# Mutating a minibinder against unconventional myosin-Va-like

Target, unconventional myosin-Va-like from Euteleostomi: MQHKDEKETMTEPVHYAEDVHKMKDSGAITQAYLGLKETNRLLEGQMQQQRRSYDNEVEVLRGELQSVKEENNRQQQLLAQNLQLPPEARIEASLQHEITRLTNENLEMLRTEDPTAYRSAKVNILRRMVVCRV

Starting binder: MPTIFQVLFDNIADLADAAKSVSGPSRLQILANRLEILELIGEIAAIRARARGGGDDDDRRRDRRRIRRLLRRINRLQRRVRRILRRRRR

Here is the predicted structure of the unmutated complex.
Amino acid sequence: MQHKDEKETMTEPVHYAEDVHKMKDSGAITQAYLGLKETNRLLEGQMQQQRRSYDNEVEVLRGELQSVKEENNRQQQLLAQNLQLPPEARIEASLQHEITRLTNENLEMLRTEDPTAYRSAKVNILRRMVVCRV
Amino acid sequence: MPTIFQVLFDNIADLADAAKSVSGPSRLQILANRLEILELIGEIAAIRARARGGGDDDDRRRDRRRIRRLLRRINRLQRRVRRILRRRRR
């Protein structure tokens, strides 16, 4: 890196001025060097921060991609299992799944809202299973 | 004396038992109606749970009107299922 200095054309009568200019030029070069050194330190810090931020973002995206891949694999396995069923049976299986889900959600709410209905519903489900076997 | 939820769950359990012997499109229709009834029962229970936190008179009146509408819809769905069951063939 080259520094550009002001040229001095004066001689003896301005020897003091020449010395001041030499000190000024030397001091200016030193201040410029120290300023560039500090700027480089700050830029290196900014680059390191940007690299860490980018690496963190990449790791987040990798985690999200893996989560989506795992969910996609699970959905494909459920689809493959359902495609082995006739179409009518697939619709029924879906409805039964939703009925079970909502029944359990309703029972959970009834545990606090109507404990008698909660207990009666659980007993009724078990009783009907026994009756169906006979 | 049975509570409203006891009656609703007993009725849907009876419909579930009756649907076990039904096949074809009628079976799917009954299952769809059972699902909707369960959604409505859940909505009634949720309204009751939120009402426990208290409210002004307008909130209580609104909640009673909503529950009445939900109960009327449940009754219509139950009648539809019973109609399907009367017409099924053995």
């Amino acid at each position: 890196m080259q520094h550009k200095d002001e040229k001095e054309t004066m001689t003896e009568p301005v020897h003091y001025a020449e010395d001041v200019h030499k000190m000024k030029d030397s001091g200016a070069i030193t201040q410029a060097y120290l300023g560039l050194k500090e700027t480089n330190r700050l830029l290196e810090g900014q680059m390191q921060q940007q690299r860490r931020s980018y690496d963190n973002e990449v790791e987040v995206l990798r985690g999200e991609l893996q989560s989506v891949k795992e969910e996609n694999n699970r959905q494909q396995q459920l689809l493959a299992q359902n495609l082995q069923l006739p179409p009518e049976a697939r619709i029924e299986a879906s409805l039964q799944h939703e009925i079970t889900r909502l029944t359990n959600e309703n029972l959970e709410m009834l545990r606090t809202e109507d404990p008698t209905a909660y207990r009666s519903a659980k007993v009724n489900i078990l009783r009907r299973m026994v009756v169906c076997r006979v | 004396m049975p509570t409203i939820f006891q009656v609703l769950f007993d009725n849907i359990a009876d419909l579930a038992d009756a649907a076990k012997s039904v096949s074809g499109p009628s079976r799917l229709q009954i299952l769809a109606n059972r699902l909707e009834i369960l959604e409505l029962i859940g909505e009634i229970a949720a309204i009751r749970a939120r009402a426990r936190g208290g409210g002004d008179d307008d909130d209580r009146r609104r909640d009673r009107r909503r529950i009445r509408r939900l109960l009327r819809r449940i009754n219509r769905l139950q009648r539809r299922v019973r109609r399907i069951l009367r017409r099924r063939r053995r």

All structures and outcomes below were predicted computationally, and none was tested by experiment.

## Trial 1: Asp10His and Lys20Met

Predicted affinity fell sharply with Asp10His and Lys20Met. In the binder's first helix, Asp10 had hydrogen-bonded to target Asn124, and Lys20 had rested against target Cys132. The variant could not be placed reliably, leaving the cause unresolved.

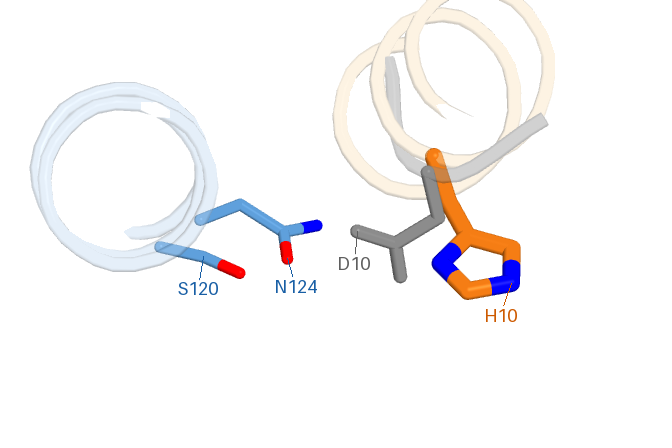
Asp10His near target Ser120 and Asn124, with the old side chain gray, the new one orange and target residues blue. In every panel, a dashed line is a polar contact in that particular model; the discussion ignores those that don't recur across predictions.

## Trial 2: Ile41Thr and Ala46Pro

The modelled interaction suffered badly with Ile41Thr and Ala46Pro. These second-helix positions had only grazed target Asn106 and Met109, respectively, and the variant had no dependable pose. Proline lacks the amide hydrogen needed within a helix, so backbone disruption was a plausible cause.

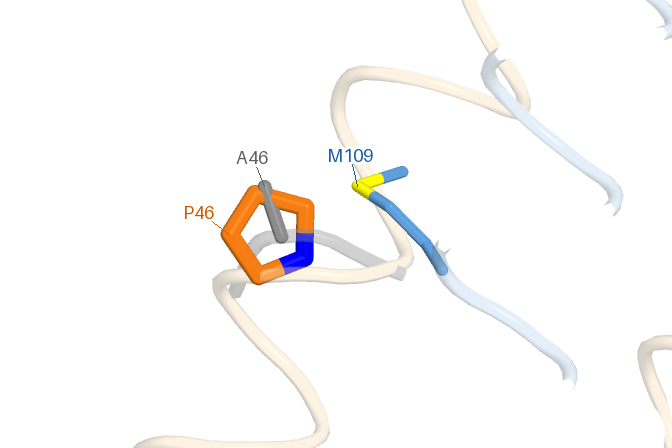
Ala46Pro, laid onto the earlier pose, near target Met109.

## Trial 3: Arg34Leu and Ala45Leu

Carrying Arg34Leu and Ala45Leu, the predicted complex appeared far more stable, and this variant became the incumbent. Binder Ala45 had reached only target Met109, whereas leucine also met Asn106, Leu110 and Glu113. Leu34 retained little of arginine's contact with target Ile99. Better filling of the surface around position 45 was the likelier explanation, although neither mutation was tried alone.

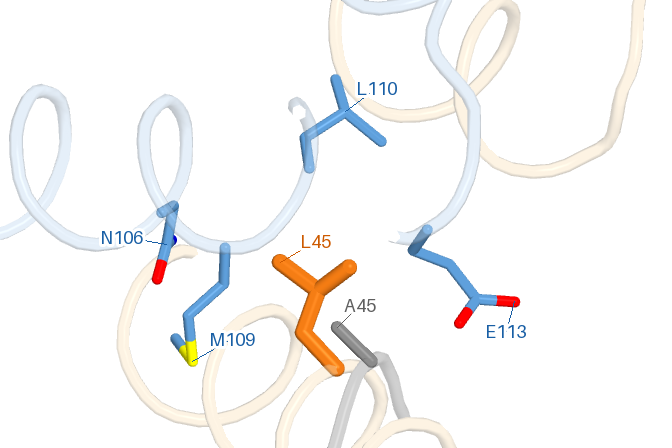
Ala45Leu among target Asn106, Met109, Leu110 and Glu113.

## Trial 4: Arg27Tyr and Leu38Ile

With Arg27Tyr and Leu38Ile, predicted binding stayed about level, and the incumbent stood. Binder Tyr27 gave up a salt bridge to target Glu92 but still lay against it, adding contact with Arg133 and a hydrogen bond to Gln96. Binder Ile38 preserved leucine's packing on target Ile99 and Leu102, as suited a similarly sized hydrophobic residue.

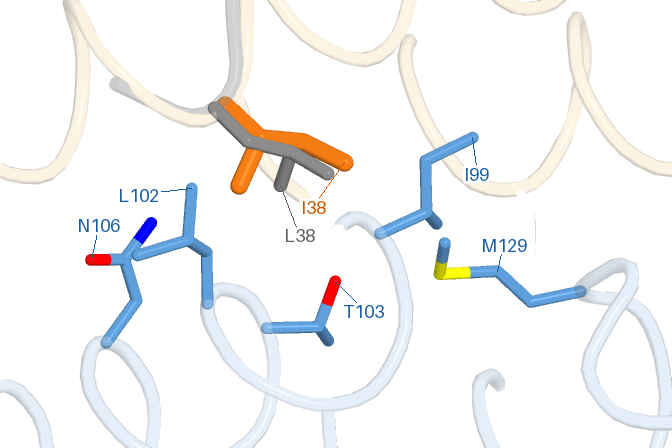
Leu38Ile beside target Ile99, Leu102 and Asn106.

## Trial 5: Lys20Arg and Arg27Leu

Lys20Arg and Arg27Leu brought a large predicted loss of affinity. Binder position 20 traded packing on target Val131 and Cys132 for hydrogen bonds to the backbone of Arg127 and Arg128. Leu27 still touched target Glu92 but lost the salt bridge and, unlike tyrosine, could offer no replacement polar bond, which may have mattered.

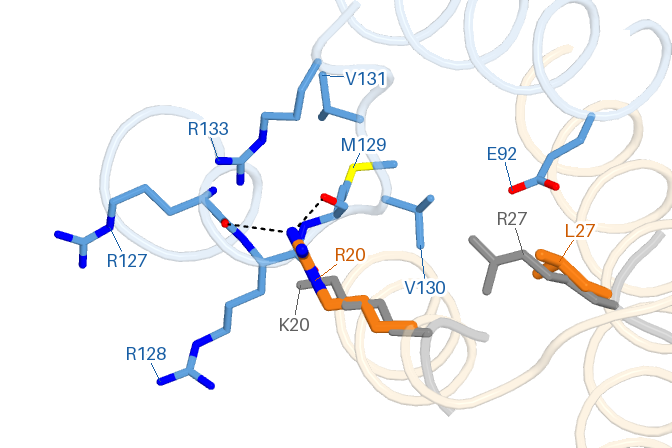
Lys20Arg and Arg27Leu with target Glu92, Arg127, Arg128 and Val131.

## Trial 6: Phe9Ile and Leu38Gly

The computed interaction weakened greatly under Phe9Ile and Leu38Gly, and no reliable pose emerged. Binder Phe9 had covered target Asn106, Leu107, Leu110 and Ala121, while Leu38 had covered Ile99 and Leu102. Shrinking both probably removed important hydrophobic packing, and glycine may also have loosened the second helix.

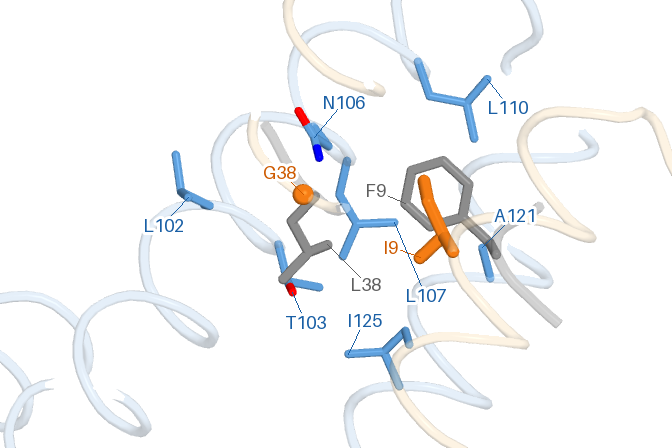
Phe9Ile and Leu38Gly near target Leu102, Asn106, Leu107 and Leu110.

## Trial 7: Leu38Trp and Leu45Gln

With Leu38Trp and Leu45Gln, the modelled complex appeared less stable than the incumbent. Binder Trp38 left target Ile99 but reached Ile125 and Met129 and hydrogen-bonded to Thr103. Gln45 bonded to the backbone of target Asn106 and kept Met109, but lost Leu110 and Glu113. The new polar bonds apparently did not repay the lost leucine packing.

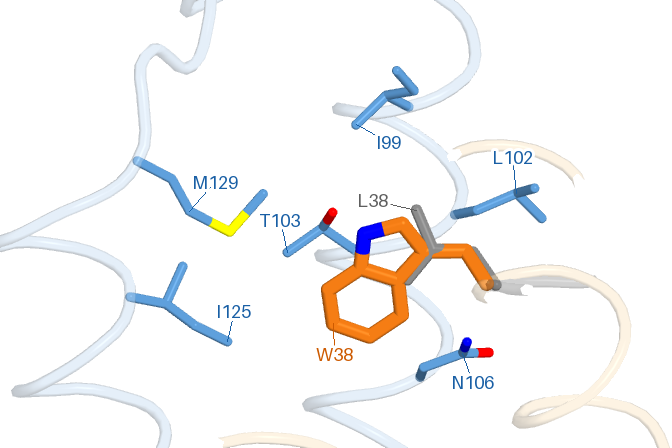
Leu38Trp among target Ile99, Leu102, Thr103, Ile125 and Met129.

## Trial 8: Asp17Met and Arg52Thr

Applying Asp17Met and Arg52Thr left predicted binding essentially flat, so neither was kept. Binder Met17 lay against target Arg128, as aspartate had. Thr52 lost arginine's salt bridge to target Glu113, suggesting that this charge pair at the end of the interface was dispensable.

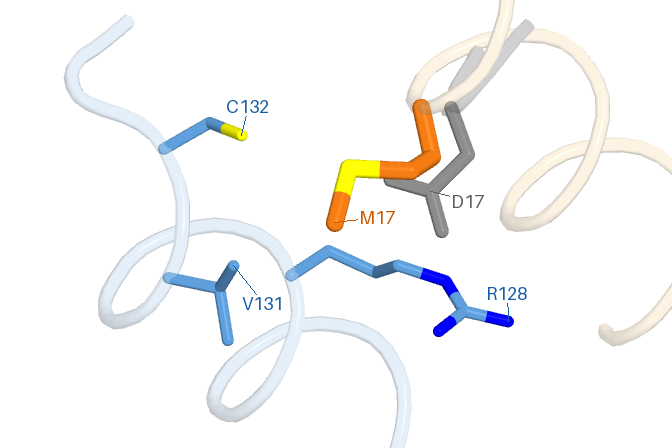
Asp17Met near target Arg128, Val131 and Cys132.

## Trial 9: Ala32Leu and Leu35Met

Predicted affinity declined with Ala32Leu and Leu35Met. Binder Leu32 made fuller contact with target Leu95. Met35 also turned toward Leu95, keeping Glu98 but leaving Ile99 and Leu102, and binder Leu28 lost target Ile91. Extra coverage of one hydrophobic residue seemed a poor exchange for these losses.

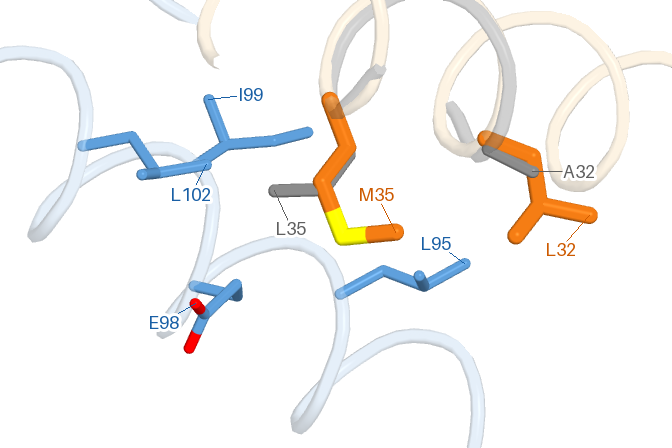
Ala32Leu and Leu35Met beside target Leu95, Glu98, Ile99 and Leu102.

## Trial 10: Phe9Leu and Arg27Asn

The predicted interaction deteriorated severely with Phe9Leu and Arg27Asn. The binder adopted a different pose: position 9 moved from the target's Leu107 and Leu110 patch to Leu95, Glu98, Ile99 and Leu102, while position 27 left Glu92 and only brushed Glu113. The shorter side chains may have failed to hold the original arrangement.

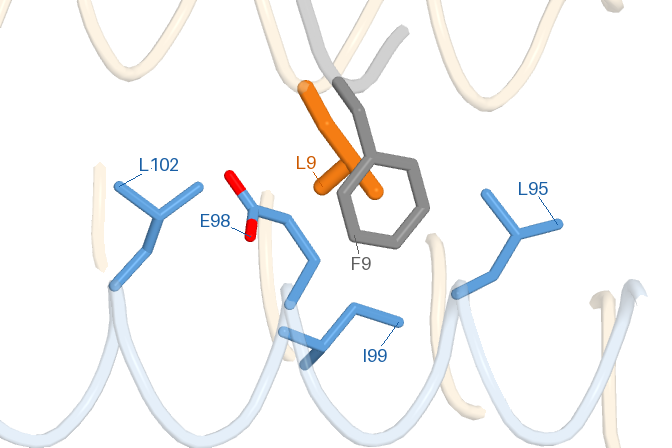
Phe9Leu, with the old binder laid onto the new pose, near target Leu95, Glu98, Ile99 and Leu102.

## Trial 11: Leu28Pro and Glu39Asp

Bearing Leu28Pro and Glu39Asp, the computed complex appeared much less stable. Binder Leu28 had sat against target Ile91 and Glu92, and Glu39 against Leu102. The pose changed again, placing Pro28 by target Asp114 and Asp39 in a salt bridge with Arg128. Proline may have both distorted the helix and removed a hydrophobic anchor.

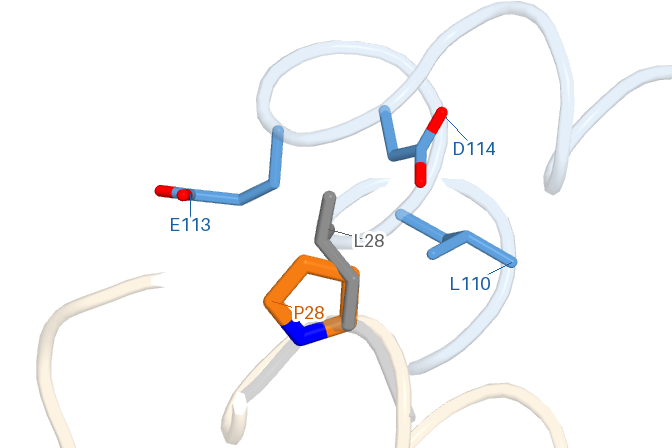
Leu28Pro, with the old binder laid onto the new pose, near target Leu110, Glu113 and Asp114.

## Trial 12: Phe5Ile and Lys20Arg

Predicted binding held roughly steady with Phe5Ile and Lys20Arg, and the incumbent remained. Binder Ile5 only skimmed target Leu110, where phenylalanine had packed on both Leu110 and Glu113. Arg20 bonded to the backbone of target Arg127, Arg128 and Val130 and lay against Arg128 and Val131. Its tolerance here pointed toward Arg27Leu as the problem in trial 5, although its contacts differed between the two variants.

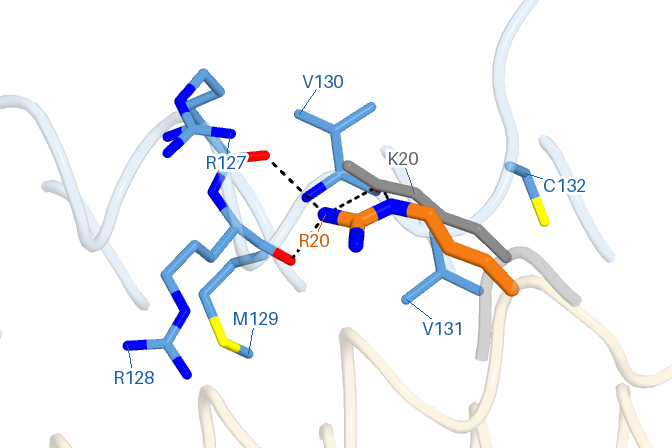
Lys20Arg beside target Arg127, Arg128, Val130 and Val131.

## Trial 13: Ala13Gln and Asp17Glu

Ala13Gln and Asp17Glu produced no clear change in predicted affinity and were not retained. Binder Ala13 had rested on target Arg128, whereas the longer glutamine reached Ile125 and hydrogen-bonded to the backbone of Ala121. Glu17 kept little of aspartate's contact with Arg128, so gains and losses may have cancelled.

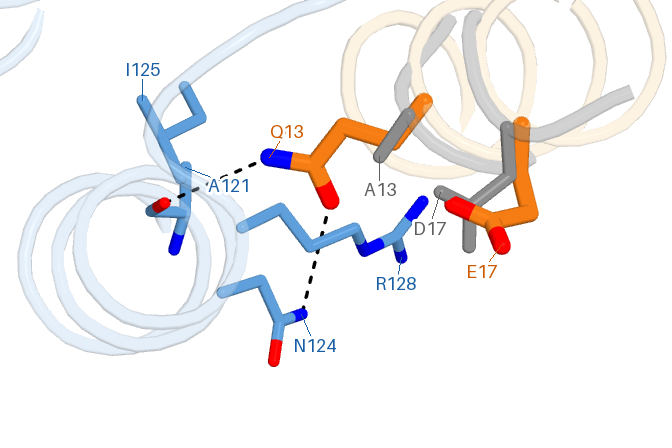
Ala13Gln and Asp17Glu near target Ala121, Ile125 and Arg128.

## Trial 14: Thr3Val and Leu35Gln

The modelled interaction suffered with Thr3Val and Leu35Gln. In the binder's opening loop, valine lacked the hydroxyl of Thr3 and lost its hydrogen bond to target Asp114. Gln35 kept target Glu98 but, like methionine earlier, lost Ile99 and Leu102, a nonpolar surface poorly suited to an amide. Either change could have contributed.

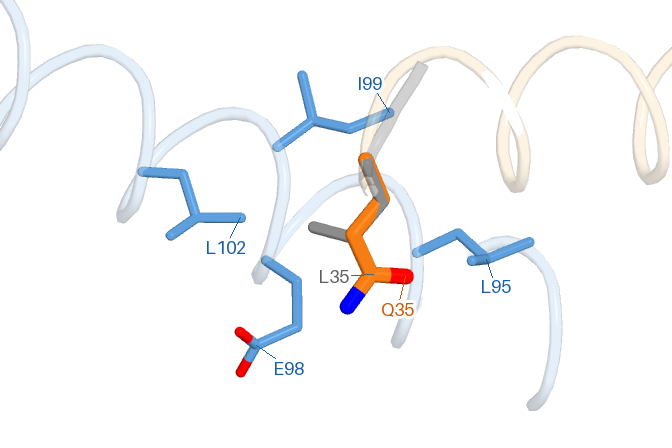
Leu35Gln near target Glu98, Ile99 and Leu102.

## Trial 15: Thr3Ser and Phe9Ile

With Thr3Ser and Phe9Ile, the predicted complex appeared far less stable than the incumbent. Binder Ser3 preserved the hydrogen bond to target Asp114, though not the packing. Ile9 touched target Ala121 and Ile125 but lost Asn106, Leu107 and Leu110. Since serine was the milder change, removal of the broad aromatic ring was the likelier cause.

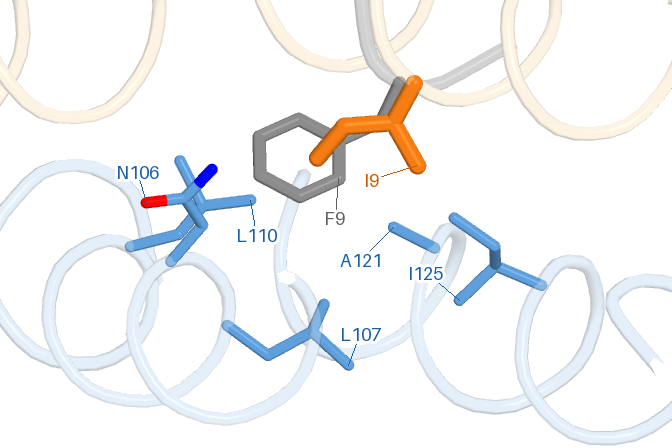
Phe9Ile among target Asn106, Leu107, Leu110, Ala121 and Ile125.

## Trial 16: Ile12Thr and Gln78Glu

Predicted binding rose with Ile12Thr and Gln78Glu, and this variant became the incumbent. Binder Ile12 had made no consistent contact, but Thr12 packed against target Met129. Binder Leu38 also gained Met129, and Leu31 gained Val131, suggesting closer seating against the target's C-terminal region. Position 78, in the third helix, stayed clear of the target, so contacts could not reveal its contribution.

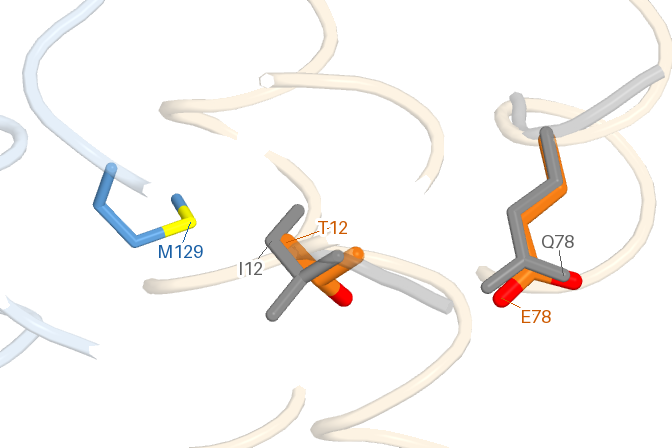
Ile12Thr beside target Met129.

## Trial 17: Leu28Glu and Arg52Gln

Leu28Glu and Arg52Gln caused a steep drop in predicted affinity. Binder Leu28 had packed on target Ile91 and Glu92, whereas glutamate only grazed Glu88, Ile91 and Leu95. Gln52 replaced the salt bridge to target Glu113 with a hydrogen bond. Because losing that bridge had been tolerated in trial 8, the stronger suspect was the negative charge at position 28, facing hydrophobic and acidic residues.

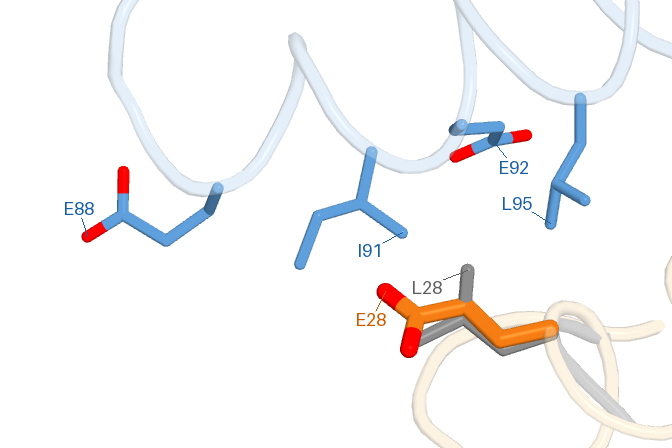
Leu28Glu near target Glu88, Ile91, Glu92 and Leu95.

## Trial 18: Phe9His and Thr12Tyr

The computed interaction weakened with Phe9His and Thr12Tyr. Binder His9 kept target Leu110 and Ile125 and gained Ala121, but lost Asn106 and Leu107. Tyr12 moved from target Met129 to Ile125, and binder Ala16 and Leu38 also lost Met129. A more polar ring at position 9 and added bulk at position 12 may both have disturbed the fit.

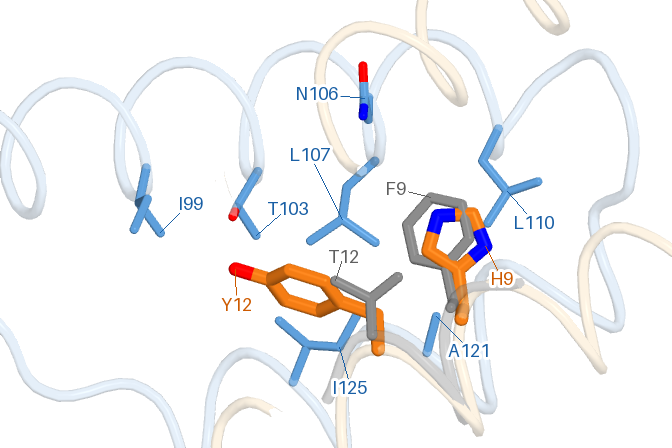
Phe9His and Thr12Tyr near target Asn106, Leu107, Leu110 and Ile125.

## The final design

The best design came from trial 16 and carried Ile12Thr, Arg34Leu, Ala45Leu and Gln78Glu. Its interface was modelled with confidence, and its predicted binding was far better than that of the starting binder.

Final binder: MPTIFQVLFDNTADLADAAKSVSGPSRLQILANLLEILELIGEILAIRARARGGGDDDDRRRDRRRIRRLLRRINRLERRVRRILRRRRR

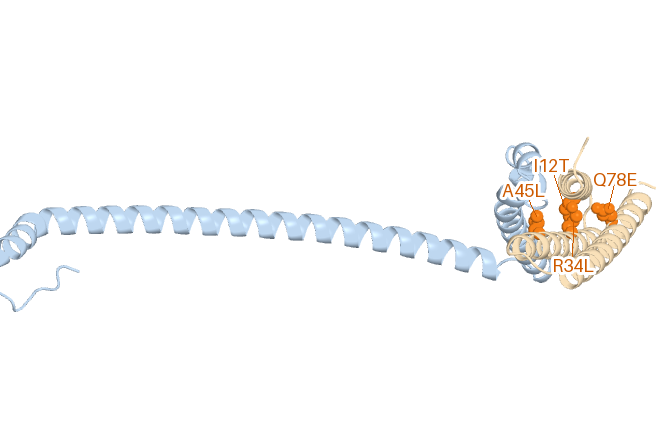
The final complex, with the target pale blue, the binder pale orange and side chains that differ from the start shown as orange spheres.

## What this target wants from a binder

Mutations came in pairs, so individual preferences remained inferences. The predictions favored a hydrophobic stripe along the binder's second helix: Leu28 against target Ile91, Leu31 against Leu95 and Ile99, Leu35 and leucine or isoleucine at 38 against Ile99 and Leu102, and Leu45 against Met109 and Leu110. On the first helix, they favored Phe9 against target Leu107 and Leu110, since every variant replacing it fared worse, and a compact threonine at 12 beside Met129.

Around this core, the predictions favored a hydroxyl at binder position 3 for target Asp114 and a long side chain capable of hydrogen bonding at 27. Positions 5, 13, 17 and 52 appeared more forgiving, and position 20 could accept lysine or arginine. The predictions argued against proline or glycine within the second helix, an acid at 28, glutamine at 35 or 45, and bulkier or more flexible replacements that gave up established hydrophobic contacts.